The binder, an antibody Fv, covers a charged, mostly helical surface of a bacterial carboxymuconolactone decarboxylase-like domain-containing protein, taking in helices near the N-terminus and part of the C-terminal tail. All structures and binding outcomes here come from computation, not experiment.

Target: MEKGPHYAKGREIRRQLLGERTVERMAQTVYDDPMMNKFGDYASEAVFGMLWGRPGLDLKTRALICVVSDTATHAWPELKIHLRMARNMGWTEEELSEALLHMGGYVGLPSVREGLLVARELFREMREEGEGAAP

Starting design: VH: EVKLEESGGGLVQPGGSMKLSCAASGFKFGKIYMDWVRQSPEKGLEWVAEIETKSDNYAIHYAESVKGRFTVSRDDSKSSVYLQMNSLRAEDTGIYYCSGASGDYWGQGTLVTVSA VL: QVVLTQSPGIMSASPGEKVTITCSASSSVSFMYWFQQKPGTSPKLWIYSTSNRESGVPARFRGSGSGTSYSLTISRMEAEDAATYYCQQRSDDSMTFGGGTKLEIK

Here is the predicted structure of the unmutated complex.
């Protein structure tokens, strides 16, 4: 698949959100075959280039929107990725916990409970990475 | 065990040419960005060039100081990356490292001396 | 191109002292990386993504910072920590290194 005009911007934003180390790990484990490469190319351009690259909201705010949307739609693997982006953009563990708790009034406690469990796991993983564990 | 091994360095006169090679093993080479980084007492560590993966259409980036004179390439089937250096100048003197994943892996370096 | 300025260029510390090395960026970056290099060897990744220690790096090392201001701290200097430390930023087309800090043991 040929790269579109927004691919380079999307690639840069994705690196800003995840860091080079994580992007390369995903390239070795998730985006390592033709099917997943097609998806990755599309997402890099259409989502990161065309949506995240828009003015009007900063990357930190956009990351929180994704956390909320993933929790509401039960997209648990994507929630884990977007929580990492949110942490990297400066949201604290406490702030993200409060955001998820707040959603309980609007999307229900079962969704919030599962979202908090995903967050607990991600926060532990990132803490372990900071202590020298392999990502 | 990840290994990167540079070769091809040596003495060359100003205006000359030289080709460096880096052989890699112990990882999925085709999924890793590859870089050349050089080191001199005057400038410390200085990034030279990067070549990305097949999924990024093998995109190439150069430092301004070498643009137009150096060409980076890779051969995924041989797990190798190359640096063709033309129109060499005294300021290109240094130890040239092959680096993977933007600095996660480093070779031992090969010395390039550009001197009359 | 983002210019990284490390401070100090050279410093000495006695065993047990706290050491702080700083890295200032000419424009905001998302992450900072740190490398340790001893004479006659290649650089080794030491801290990645600002605050994560690479495997095998002692717990006394800590990276921190955001925006344009980053630091590497050794809580208690040990003789084996004597080395040159480099900061690095990894943006799309401006990967650059700081000038290095030579850390010596007293």
């Amino acid at each position: 698949m040929e790269k579109g005009p927004h691919y380079a911007k999307g690639r840069e934003i994705r690196r800003q959100l995840l860091g080079e180390r994580t992007v390369e790990r995903m390239a070795q484990t998730v985006y390592d075959d033709p099917m997943m490469n097609k998806f990755g190319d599309y997402a890099s351009e259409a989502v990161f280039g065309m949506l995240w690259g828009r003015p009007g909201l900063d990357l930190k705010t956009r990351a929180l929107i994704c956390v909320v949307s993933d929790t509401a739609t039960h997209a648990w693997p994507e929630l884990k990725i977007h929580l990492r982006m949110a942490r990297n953009m400066g949201w604290t563990e406490e702030e993200l916990s409060e955001a998820l708790l707040h959603m309980g009034g609007y999307v229900g406690l079962p969704s919030v409970r599962e979202g908090l469990l995903v967050a607990r796991e991600l926060f532990r993983e990132m803490r372990e990475e900071g202590e020298g564990a392999a990502p | 065990e990840v290994k990167l091994e540079e070769s091809g360095g040596g003495l060359v006169q100003p205006g000359g040419s030289m080709k460096l090679s880096c052989a890699a093993s112990g990882f999925k080479f085709g999924k890793i960005y590859m870089d050349w980084v050089r080191q001199s007492p005057e400038k410390g560590l200085e990034w030279v060039a990067e070549i990305e993966t097949k999924s990024d259409n093998y995109a190439i980036h150069y430092a301004e100081s070498v643009k137009g004179r150096f060409t980076v390439s890779r051969d995924d089937s041989k797990s190798s990356v190359y640096l063709q250096m033309n129109s060499l100048r005294a300021e290109d003197t240094g130890i040239y490292y092959c680096s993977g994943a933007s600095g996660d892996y480093w070779g031992q370096g090969t010395l390039v001396t550009v001197s009359a | 191109q983002v210019v990284l300025t490390q401070s100090p260029g050279i410093m000495s510390a006695s065993p047990g002292e706290k050491v702080t090395i700083t890295c200032s960026a000419s424009s905001s970056v998302s992450f900072m990386y740190w490398f340790q290099q001893k004479p006659g060897t290649s650089p080794k990744l030491w801290i990645y993504s600002t605050s994560n220690r690479e495997s095998g790096v002692p717990a006394r090392f800590r990276g921190s910072g955001s925006g344009t201001s980053y630091s590497l701290t050794i809580s208690r200097m040990e003789a084996e920590d004597a080395a040159t430390y480099y900061c690095q930023q990894r943006s799309d087309d401006s990967m650059t290194f700081g000038g290095g800090t030579k850390l010596e043991i007293k």

Numbering is sequential along each chain. Binder residues are marked heavy or light, and unmarked residues belong to the target. Each mutant is built on and compared with the current lead, initially the starting design.

The first mutant pairs heavy Y33->K with heavy S55->H. The CDR-H1 tyrosine hydrogen-bonds to R11 and rests against it, while the CDR-H2 serine bonds to K3 through its backbone. With both introduced, predicted affinity rises, making this the current lead. Heavy H55 keeps the backbone bond, contacts N37 and hydrogen-bonds to D41, while heavy K33 only grazes E20. The histidine's reach may outweigh the losses, including heavy K28's salt bridge to D32.

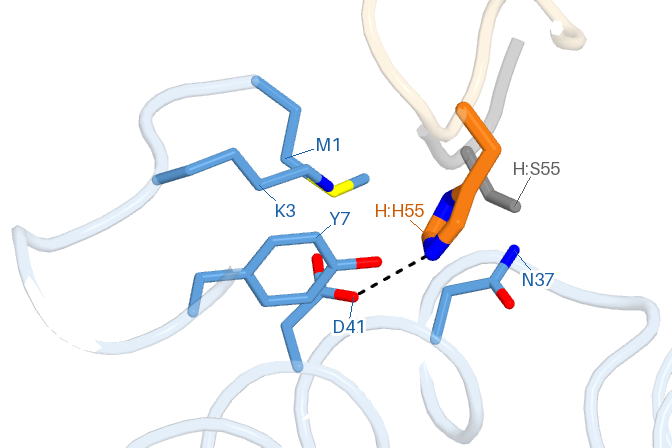
Heavy S55->H, with the old side chain gray, the new one orange, and target residues including K3, N37 and D41 blue. Throughout, dashed lines are the polar contacts of just the one model drawn; only those that persist from model to model count as bonds in the text.

Next come heavy D56->E and heavy A101->L. The aspartate hydrogen-bonds to Y7 and salt-bridges R11; the CDR-H3 alanine brushes E24. The pair is predicted to favor binding and is kept. Heavy E56 retains both bonds and now leans on Y7, and heavy L101 lies against E24. The longer side chains may close small gaps.

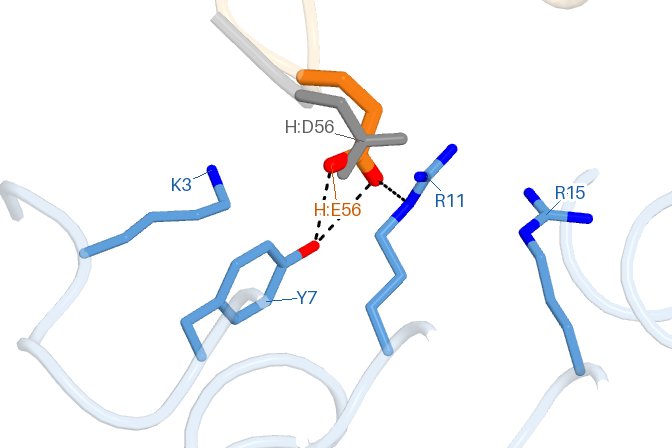
Heavy D56->E near target K3, Y7, R11 and R15.

Heavy E56->L replaces that glutamate at Y7 and R11, and heavy S102->D replaces a CDR-H3 serine hydrogen-bonded to E20. The modelled interface is far less stable, so both are dropped. No reliable pose emerges. Plausibly, leucine cannot supply the polar bonds, and aspartate repels E20.

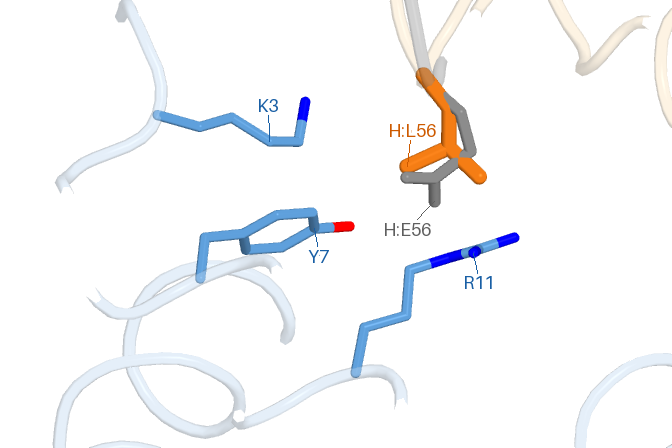
Heavy E56->L, overlaid on the earlier pose, with target K3, Y7 and R11.

Heavy L101->G removes the side chain against E24, while light N52->S shortens a CDR-L2 residue that touches E129 and bonds to the G130 backbone. This mutant is a stronger predicted binder and becomes the current lead. Light S52 hydrogen-bonds to E129, light Y33 gains a bond to the E20 backbone, and heavy G101 scarcely meets E24. Glycine may let the loops resettle; bulk here seems dispensable.

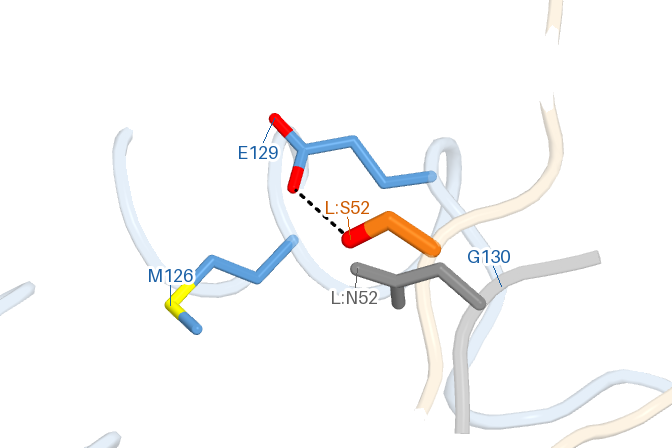
Light N52->S beside target M126, E129 and G130.

Light S51->Y alters a serine that skims the tail. Light D92->A removes a CDR-L3 acid that salt-bridges R11 and R15 but sits near E12. Together they appear to boost computed binding, and both carry forward. Light Y51 rests on G130 and E131, light R62 reaches G132 through A134, and light A92 makes little contact. Added tail packing and reduced repulsion from E12 may repay the lost bridges.

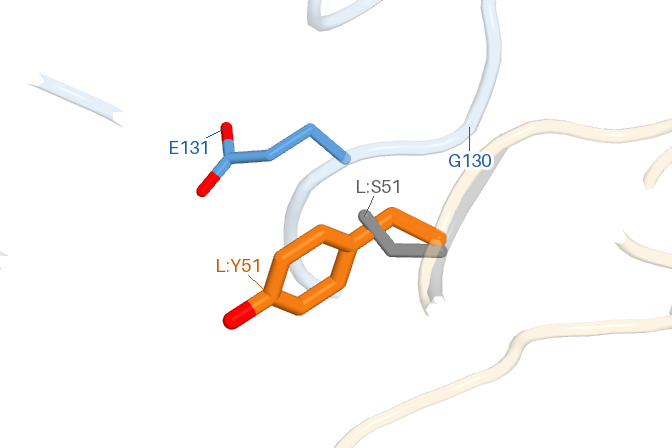
Light S51->Y with target G130 and E131.

Heavy S102->Y and heavy D104->Y replace the serine bonded to E20 and an aspartate salt-bridged to R21. Predicted engagement wanes sharply, and the current lead stands. The mutant cannot be placed with confidence. Two rings may crowd CDR-H3 while also removing a charge partner for R21.

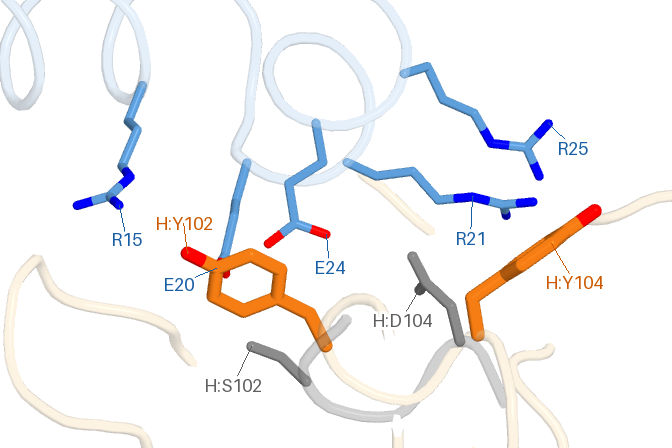
Heavy S102->Y and heavy D104->Y, overlaid on the earlier pose, near target E20, R21, E24 and R25.

Heavy I32->V trims a CDR-H1 contact with Q28, and light Y48->N replaces a framework ring lying against R21. With these introduced, predicted affinity falls steeply, and neither stays. Light N48 still touches R21, but heavy V32 hardly reaches Q28, and light L45 loses R21. The smaller side chains probably loosen the fit.

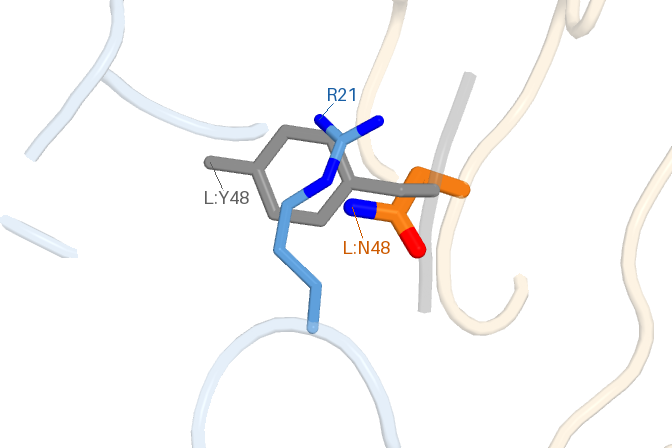
Light Y48->N beside target R21.

Heavy G101->S changes the glycine skimming E24, and light Y48->K changes the tyrosine on R21. The pair strongly disfavors modelled binding and is discarded. The pose shifts: heavy S101 meets E20, and light K48 salt-bridges E131 while lying close to R21. Repulsion between those positive charges may contribute.

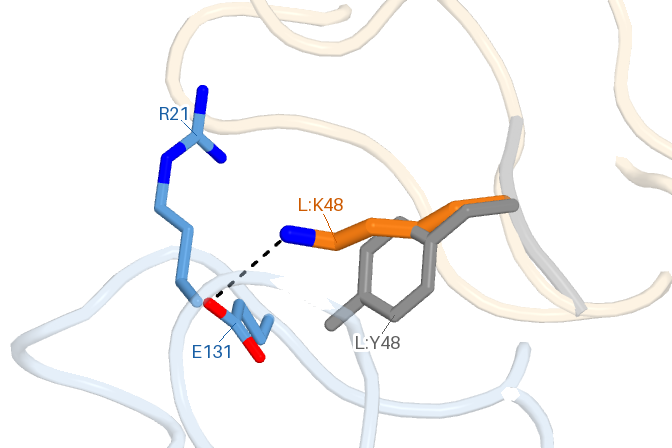
Light Y48->K with target R21 and E131, the old binder overlaid on the new pose.

Heavy S102->K and light S52->W exchange serines hydrogen-bonded to E20 and E129, respectively. The computed interface is much less stable, so the serines stay. Without a dependable pose, contacts cannot explain this. Lysine could in principle pair with E20, but either replacement may be too large.

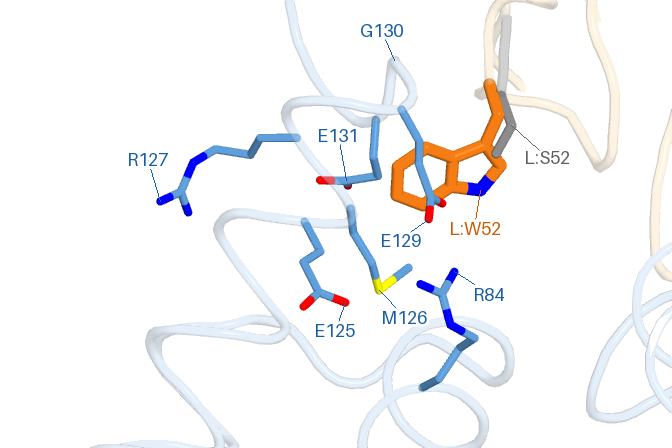
Light S52->W, overlaid on the earlier pose, near target R84, M126 and E129.

Heavy I32->L and light Y48->T revisit the residues against Q28 and R21. This mutant is a far weaker predicted binder than the current lead and is set aside. Both new side chains make only glancing contact with those partners. Leucine matches isoleucine in size, so shape may matter, although losing the tyrosine could account for the result alone.

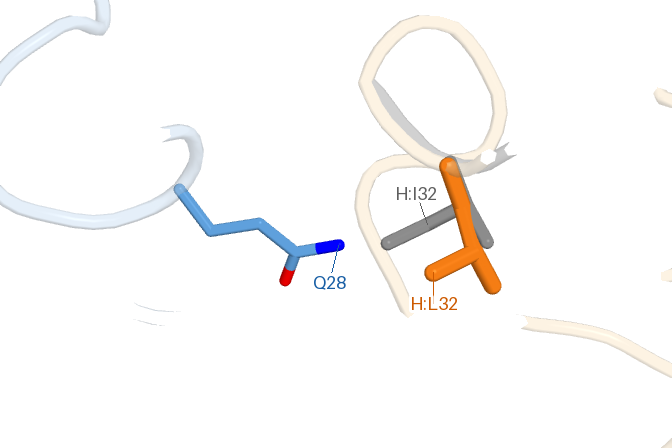
Heavy I32->L beside target Q28.

Heavy D104->E lengthens the acid paired with R21. Light F31->K replaces a CDR-L1 ring nestled against Q16, L17, L18, G19 and N88. The changes appear to compromise predicted binding severely and are dropped. No trustworthy pose results. Burying a charge in the ring's place is probably costly, and the longer acid may also fit poorly.

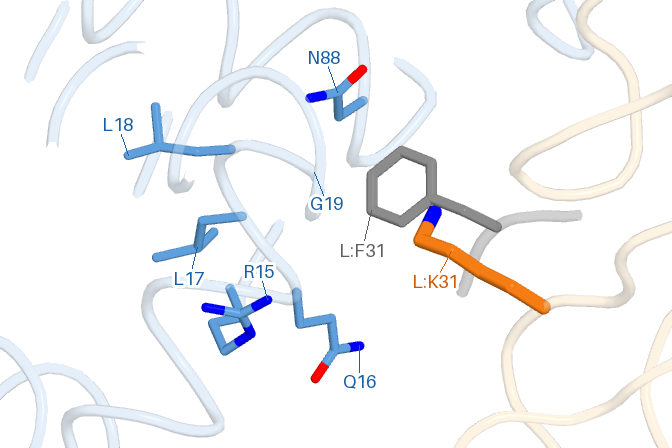
Light F31->K among target Q16, L17, L18, G19 and N88.

Heavy S102->V removes the hydroxyl bonded to E20, while light M95->K changes a CDR-L3 residue with no steady target contact. Modelled engagement intensifies, and this becomes the current lead. Heavy V102 fits against E20 and R21, light K95 just reaches E20, and heavy K33 gains contact with E24. Compact packing may substitute for the hydrogen bond, and extra positive charge near E20 may help.

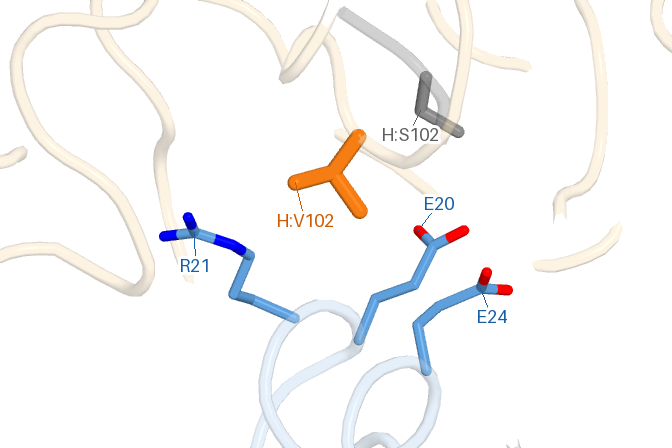
Heavy S102->V with target E20, R21 and E24.

Heavy H55->E replaces the histidine contacting K3, N37 and D41, and light Y33->R replaces the tyrosine bonded to the E20 backbone. With both introduced, predicted affinity drops sharply, leaving the current lead in place. The pose is uncertain. Glutamate may repel D41, and arginine may not reproduce the tyrosine's bonding geometry.

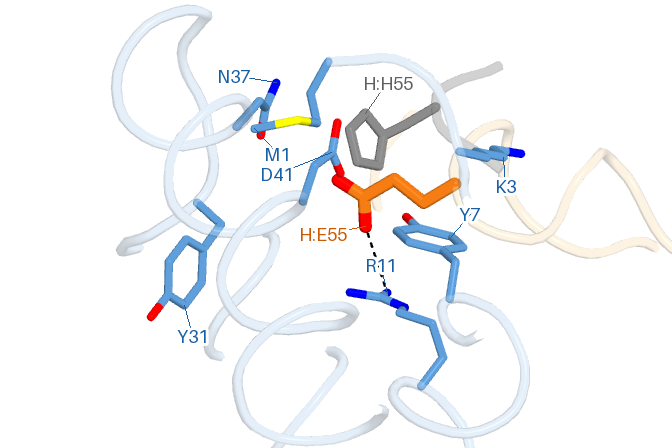
Heavy H55->E near target K3, N37 and D41.

Light Y48->S shrinks the ring on R21, and light R90->A removes a CDR-L3 salt bridge to E20. The combination heavily disfavors computed binding and is not kept. Both small replacements barely reach their partners, and heavy V102 loses R21. Support for these neighboring target residues probably thins too far.

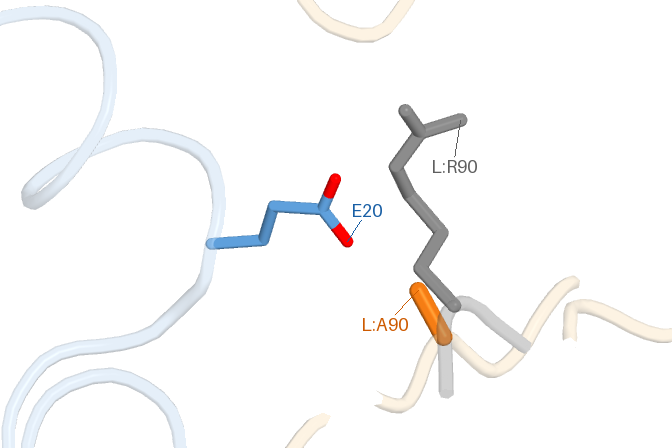
Light R90->A beside target E20.

Heavy K31->L replaces a lysine bonded to the D32 backbone, and light S49->F enlarges a serine that grazes L18 and G19. The modelled interface is less stable, so neither carries forward. Heavy L31 contacts Q28 and light F49 meets G19, R21 and T22, but light Y51 loses a hydrogen bond to N88. The added packing apparently does not repay the lost polar bonds.

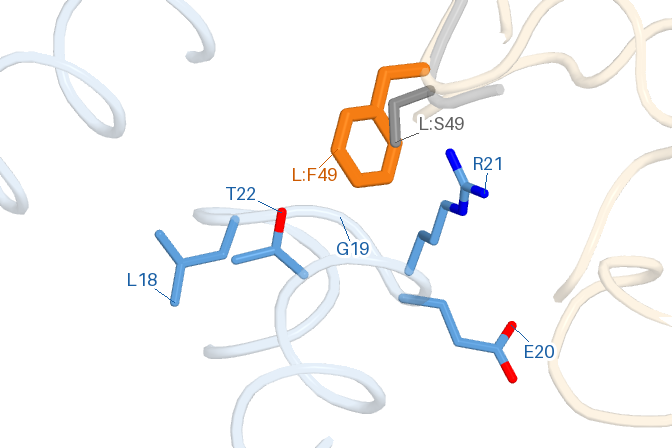
Light S49->F near target G19, R21 and T22.

Light Y48->E changes the ring against R21, and light R53->Y changes a CDR-L2 arginine bonded to the backbones of E128 and E129. The mutant is a far weaker predicted binder and is discarded. Light E48 touches R21 without forming a salt bridge, light Y53 rests on E129 without the earlier bonds, and light Y51 loses E131. An opposite charge may be a poor substitute for the ring, though the tail contacts also suffer.

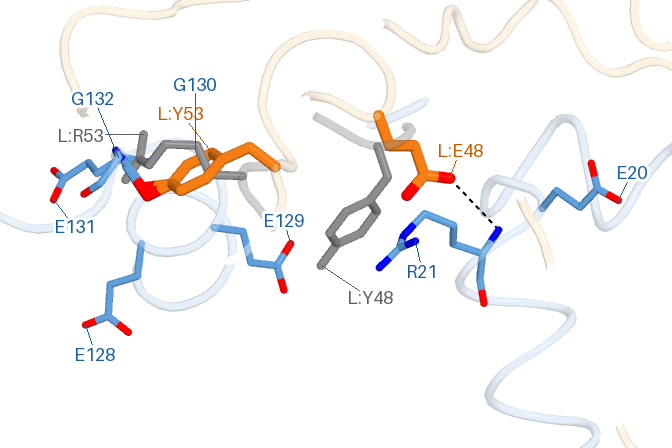
Light Y48->E and light R53->Y with target R21, E128, E129 and E131.

The best design overall is the lead formed by heavy S102->V and light M95->K, and it is predicted to bind far better than the start. It also carries heavy Y33->K, heavy S55->H, heavy D56->E, heavy A101->G, light S51->Y, light N52->S and light D92->A.

Final design: VH: EVKLEESGGGLVQPGGSMKLSCAASGFKFGKIKMDWVRQSPEKGLEWVAEIETKHENYAIHYAESVKGRFTVSRDDSKSSVYLQMNSLRAEDTGIYYCSGGVGDYWGQGTLVTVSA VL: QVVLTQSPGIMSASPGEKVTITCSASSSVSFMYWFQQKPGTSPKLWIYSTYSRESGVPARFRGSGSGTSYSLTISRMEAEDAATYYCQQRSADSKTFGGGTKLEIK

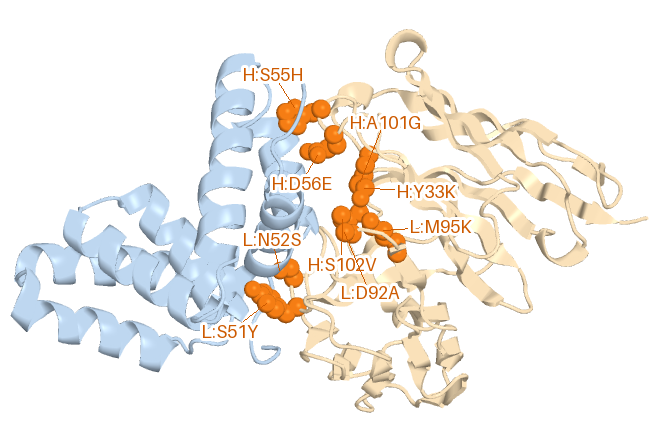
The final complex, with the target pale blue, the binder pale orange, and side chains that differ from the start as orange spheres.

Because changes come in pairs, preferences at single positions remain inferences. The predictions favor surrounding target E20 and R21 with complementary charge and close packing. Heavy K33 and light R90 salt-bridge E20, and light Y33 bonds to its backbone. Heavy D104 and light E54 pair with R21, the ring of light Y48 lies against it, and compact heavy V102 touches both target residues. Farther out, they favor acids at heavy 52 and heavy 56 for R11, histidine at heavy 55 for K3 and D41, isoleucine at heavy 32 for Q28, and aromatic rings at light 31 near L18 and light 51 along the tail.

The predictions argue against bulk or charge at heavy 102, charge at light 31, an acid facing D41, and trading the polar bonds of heavy 31 or heavy 56 for leucine. They consistently favor keeping light Y48, since every mutant that replaces it fares far worse.